The binder covers a patch of an archaeal muconolactone isomerase domain-containing protein where strands bearing basic side chains meet loops with exposed hydrophobic ones. It is an 83-residue helical minibinder that faces this surface mainly with its second and third helices.

Target sequence: MARFLILWRVDTMKVPESPEEQMTLSTKLMNMVKEDLKRGMLDWGGFVGGHVGYAIAEGTEQEIALALAKYSPYIKFKVNPVLSVSQVDEIMKAMSKA

Starting binder sequence: SKIMEILEKMLERLKKFLAETENPIEKIIAEGDIEATQDAMEVGDKLKPARIRAVINAMMGTSFVDEIQDVVDELKEYLKENN

Nothing here is measured: every structure and every outcome is a prediction. Each round alters the parent sequence, meaning the best design so far, and is judged against it. All substitutions are in the binder.

Round 1 is I25Y, in helix 2, where Ile25 rests against the target's Phe47. The variant's predicted grip on the target is no tighter or looser than before. Tyr25 meets the same ring, so either an aliphatic or an aromatic side chain appears adequate here. The parent sequence keeps Ile25.

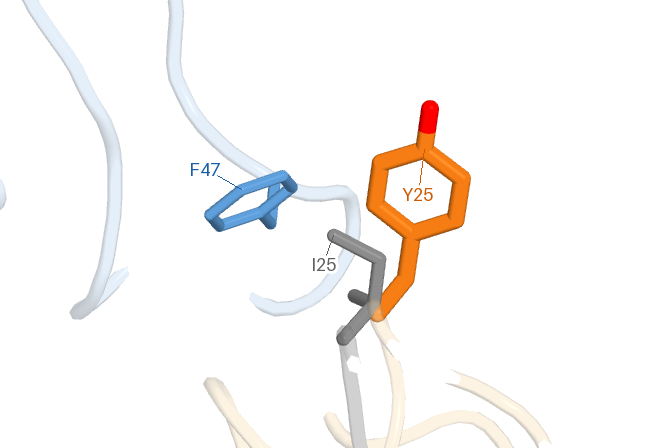
I25Y beside target Phe47, with the old side chain in gray, the new one in orange and the target in blue. Only one of the repeated predictions is pictured each time, with dashes for its possible hydrogen bonds; the text goes by what most predictions agree on, which may be fewer bonds.

Round 2 is I29S, one turn along, where Ile29 also leans on target Phe47. When you put I29S into the binder, computed affinity holds. Ser29 only grazes the ring, which suggests that this contact contributes little in the starting design. Ile29 stays.

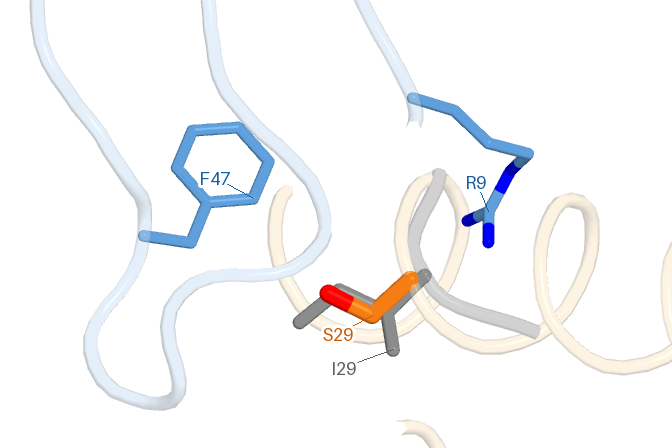
I29S with target Arg9 and Phe47.

Round 3 is R51Y, in helix 3. Arg51 lies against target Met13 and hydrogen-bonds to the backbone of Met13 and Val15. A quick pass on R51Y predicts that it hurts binding. Tyr51 touches both target residues but makes neither hydrogen bond, so the likely cost is leaving that loop's backbone without its polar partner. The substitution is dropped.

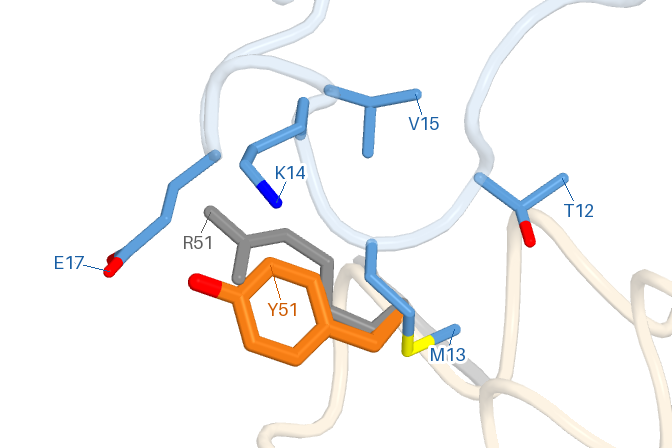
R51Y against the target loop that includes Met13, Val15 and Glu17.

Round 4 is E35Y, in helix 2, where Glu35 forms salt bridges with target Arg9 and Lys78. Modelled binding deteriorates versus the parent sequence. Tyr35 lies against both and hydrogen-bonds to Lys78, but the charge pairing is gone, and binder Asp39 also loses its bridge to target Lys76. A neutral ring seems a poor replacement for a carboxylate beside these basic residues. Glu35 stays.

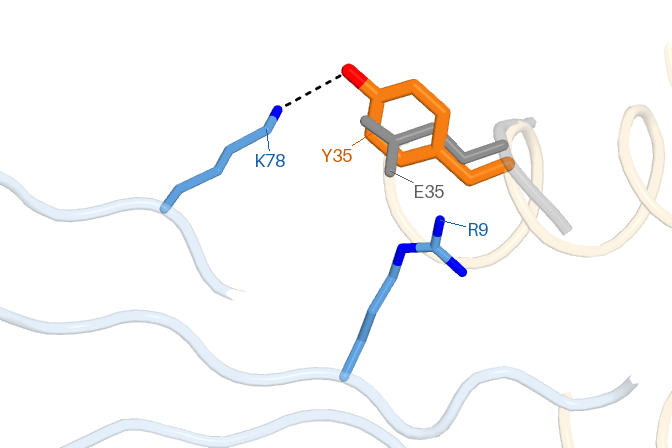
E35Y with target Arg9 and Lys78.

Round 5 is G32E/D33S, in helix 2. Gly32 hardly reaches target Arg9, and Asp33 only brushes target His51. The variant's predicted grip is tighter than before. Glu32 fits against target Arg9, Val52 and Lys78, forming salt bridges with the basic pair, while Ser33 hydrogen-bonds to His51. Filled space, complementary charge and the new hydrogen bond could all contribute, and this round cannot separate them. Both substitutions enter the parent sequence.

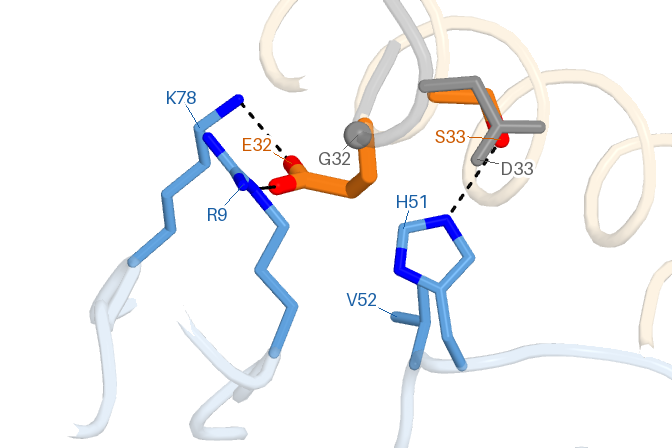
G32E/D33S with target Arg9, His51, Val52 and Lys78.

Round 6 is E32D, shortening the glutamate that bridges target Arg9 and Lys78 and touches Val52. With E32D in the binder, predicted affinity falls steeply. Asp32 still pairs with Lys78 and touches Arg9, but loses the Arg9 salt bridge and the Val52 contact. Binder Ser33 loses its bond to target His51, and binder Lys48 leaves target Glu17. Since the charge is unchanged, the missing reach is the probable cause. Glu32 stays.

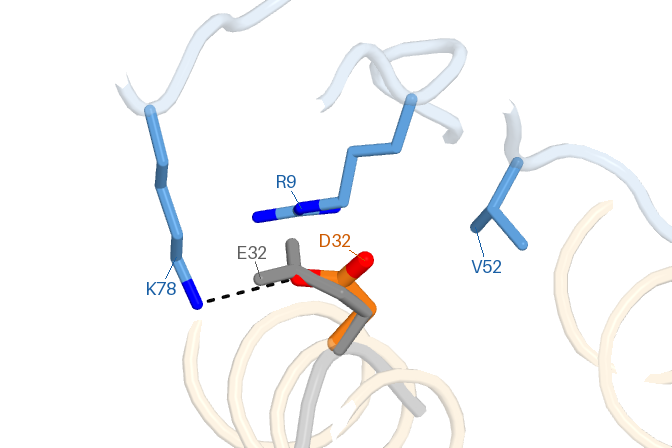
E32D with target Arg9, Val52 and Lys78.

Round 7 is E32M, which puts a long, neutral side chain where Glu32 pairs with target Arg9 and Lys78. On a quick pass, it seems to hurt modelled binding. Met32 contacts target Leu7, Trp8, Arg9 and Val52, but the salt bridges and the binder's Ser33 hydrogen bond disappear. Elsewhere, binder Val43 reaches target Met13, and binder Ala50 gains a backbone hydrogen bond to target Glu17. These additions apparently cannot repay the lost polar contacts, and Glu32 is retained.

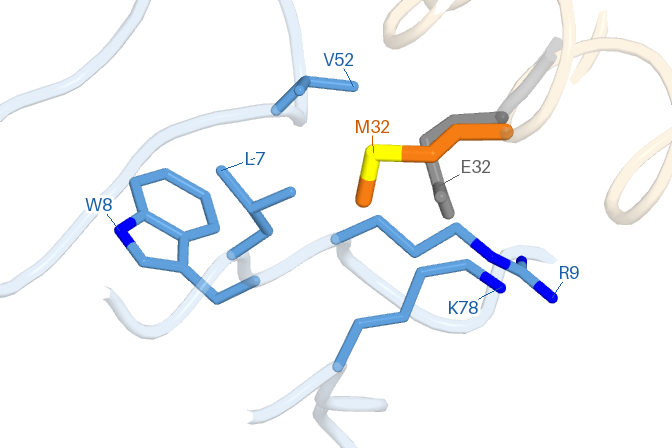
E32M among target Leu7, Trp8, Arg9, Val52 and Lys78.

Round 8 is S33H, replacing the serine that hydrogen-bonds to target His51. Computed binding holds steady versus the parent sequence. His33 gives up that bond and rests on target Val52. Either the exchange is about even or neither contact matters much. Ser33 stays.

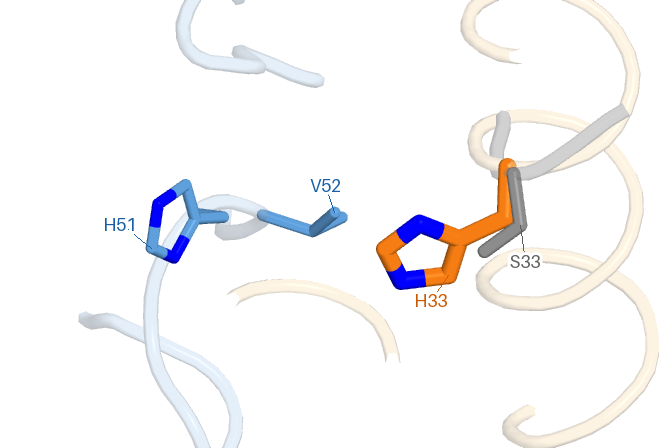
S33H with target His51 and Val52.

Round 9 is R51Q. In the current parent sequence, Arg51 touches target Met13, bonds to the backbone of Met13 and Val15, and forms a salt bridge with Glu17. The variant is predicted to grip the target more tightly. Gln51 keeps the Met13 contact and backbone bond but loses the links to Val15 and Glu17, and binder Lys48 also comes off Glu17. The contacts do not explain the gain, although glutamine does preserve a backbone hydrogen bond that tyrosine lacks. R51Q is carried forward.

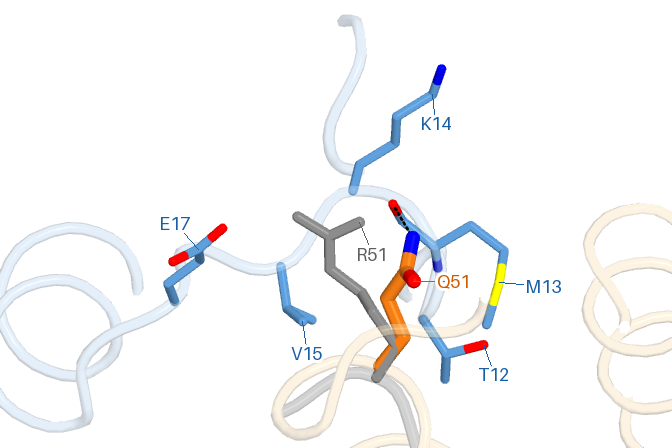
R51Q against the target loop that includes Met13, Val15 and Glu17.

Round 10 is E32D again, now alongside Gln51, with Glu32 still engaging target Arg9, Val52 and Lys78. When you put E32D into this binder, expected affinity falls. Asp32 touches Arg9 but bridges only to Lys78, and binder Ser33 again loses its hydrogen bond, though binder Lys48 regains target Glu17. The shorter acid again seems unable to span the site. The parent sequence is unchanged.

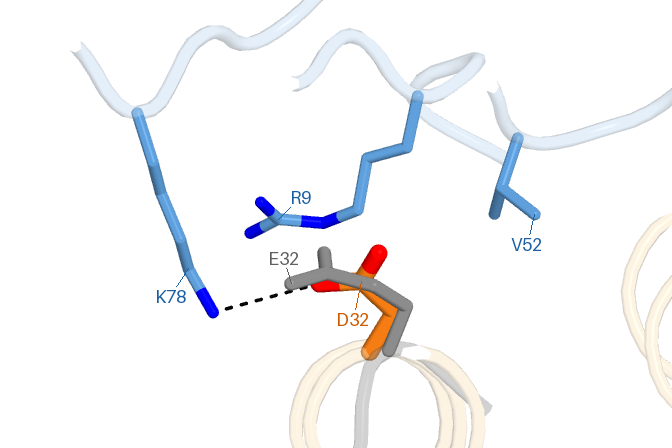
E32D with target Arg9, Val52 and Lys78 drawn around it.

Round 11 is A40P, in helix 2, where Ala40 sits against target Met13. Quick pass on A40P: the prediction is weaker binding. Pro40 still touches Met13, so the contacts offer no explanation. Proline lacks the amide hydrogen that a helix uses for its own bonding, which makes local strain plausible. Ala40 stays.

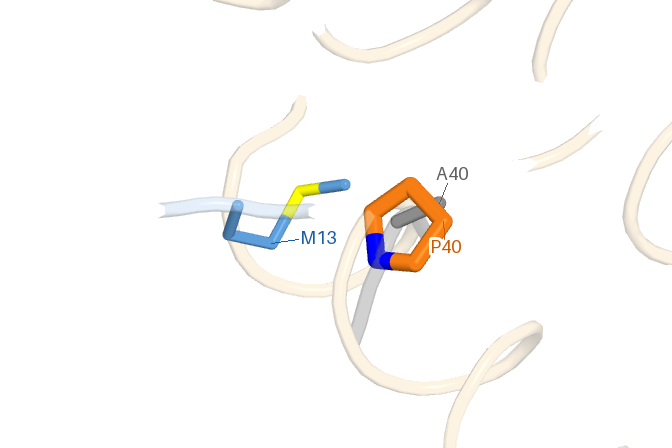
A40P beside target Met13.

Round 12 is E67K, in helix 4, where Glu67 has no consistent contact with the target. Predicted binding holds level with the parent sequence. Lys67 finds no lasting partner either, so the charge reversal is probably too far from the interface to matter. Glu67 stays.

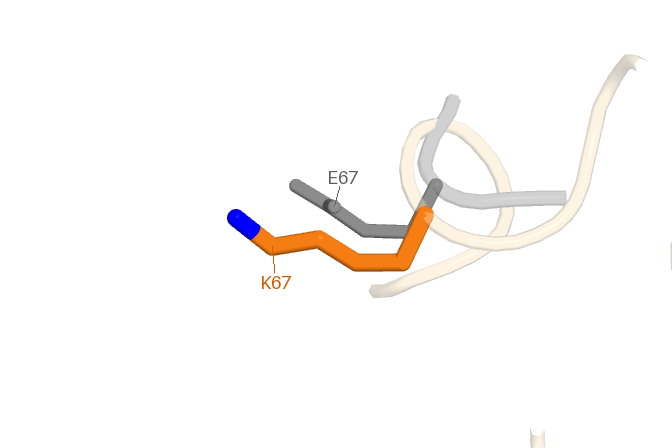
E67K, with no target residue near enough to be drawn.

Round 13 is D39E, in helix 2. Asp39 forms salt bridges with target Arg9 and Lys76 and lies near the like-charged Asp11. The variant's modelled grip is about the same as before. Glu39 keeps both bridges and adds packing against Lys76, while remaining close to Asp11. Unlike position 32, this site appears within reach of either acid. Asp39 stays.

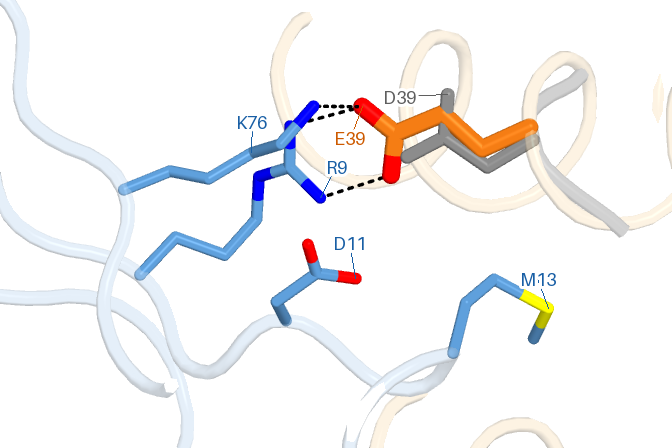
D39E with target Arg9, Asp11, Met13 and Lys76.

Round 14 is A36V, in helix 2, where Ala36 makes only glancing contact with target Arg9 and Thr12. With A36V in the binder, predicted affinity rises. Val36 settles against both, while binder Ile29 gains contact with target Gly50 and binder Ser63 with target Gly49. The added methyl groups probably fill a small gap and help the binder seat. A36V joins the parent sequence.

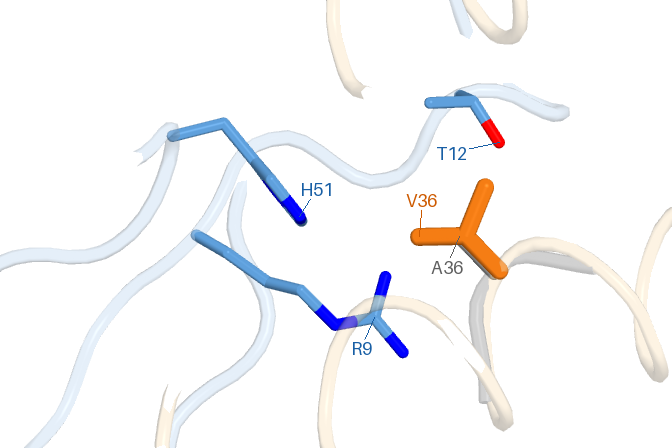
A36V with target Arg9, Thr12 and His51.

Round 15 is V36F, enlarging the side chain that rests on target Arg9 and Thr12. A quick pass predicts that it hurts binding badly. Phe36 keeps those contacts and reaches target Val52, but binder Ile29 leaves target Gly50, and the hydrogen bonds from binder Ser33 to target His51 and from binder Gly61 to target Gly50 are lost. The ring likely overfills the gap and pushes the binder off that loop. Val36 stays.

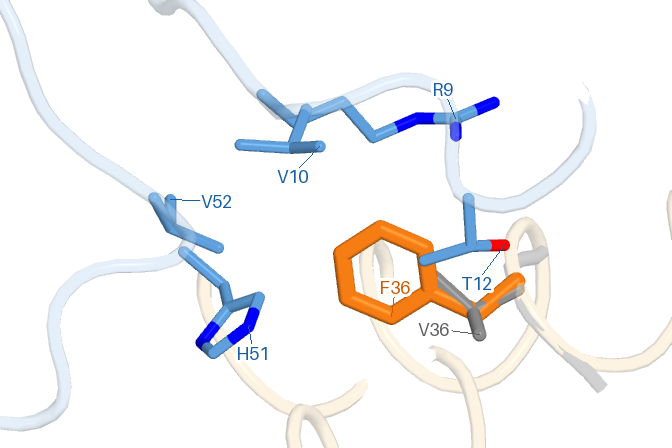
V36F among target Arg9, Val10, Thr12, His51 and Val52.

Round 16 is E32M, now alongside Val36 and Gln51, replacing the glutamate that touches target Val52 and bridges Arg9 and Lys78. Computed binding deteriorates versus the parent sequence. Met32 contacts all of these and target Leu7, but forms no salt bridges. Binder Ile29 and Gly61 lose their links to target Gly50, and binder Ser33 its bond to target His51. Taken with the aspartate rounds, this suggests that position 32 needs length and negative charge together. Glu32 stays.

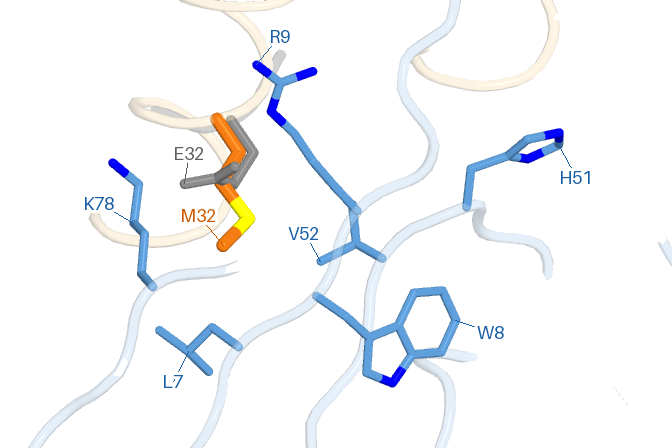
E32M with target Leu7, Arg9, His51, Val52 and Lys78.

The best design overall is G32E/D33S/A36V/R51Q. It is predicted to bind far better than the starting design, and its interface is modelled with confidence.

Final binder sequence: SKIMEILEKMLERLKKFLAETENPIEKIIAEESIEVTQDAMEVGDKLKPAQIRAVINAMMGTSFVDEIQDVVDELKEYLKENN

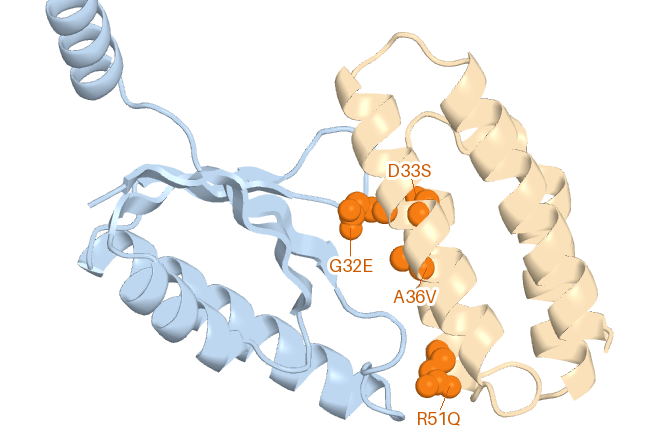
The final complex, with the target in pale blue, the binder in pale orange and the side chains that differ from the start as orange spheres.

The predictions favor an acidic face on binder helix 2 opposite target Arg9, Lys76 and Lys78: glutamate at 32 and 35, and either acid at 39. Position 36 does best with a modest hydrophobic side chain, valine outranking both alanine and phenylalanine. At 51, glutamine is preferred, offering a hydrogen bond to the backbone of target Met13, whose surroundings also include binder Ala40, Val43 and Leu47. Binder Gly61 and Ser63 add backbone hydrogen bonds to target Gly50 and Gly49, though their importance is untested. Binder positions 25, 29, 33 and 67 tolerate the substitutions tried. The predictions argue against shortening or neutralizing the acid at 32, placing aromatic rings at 35, 36 or 51, and putting proline into the helix at 40.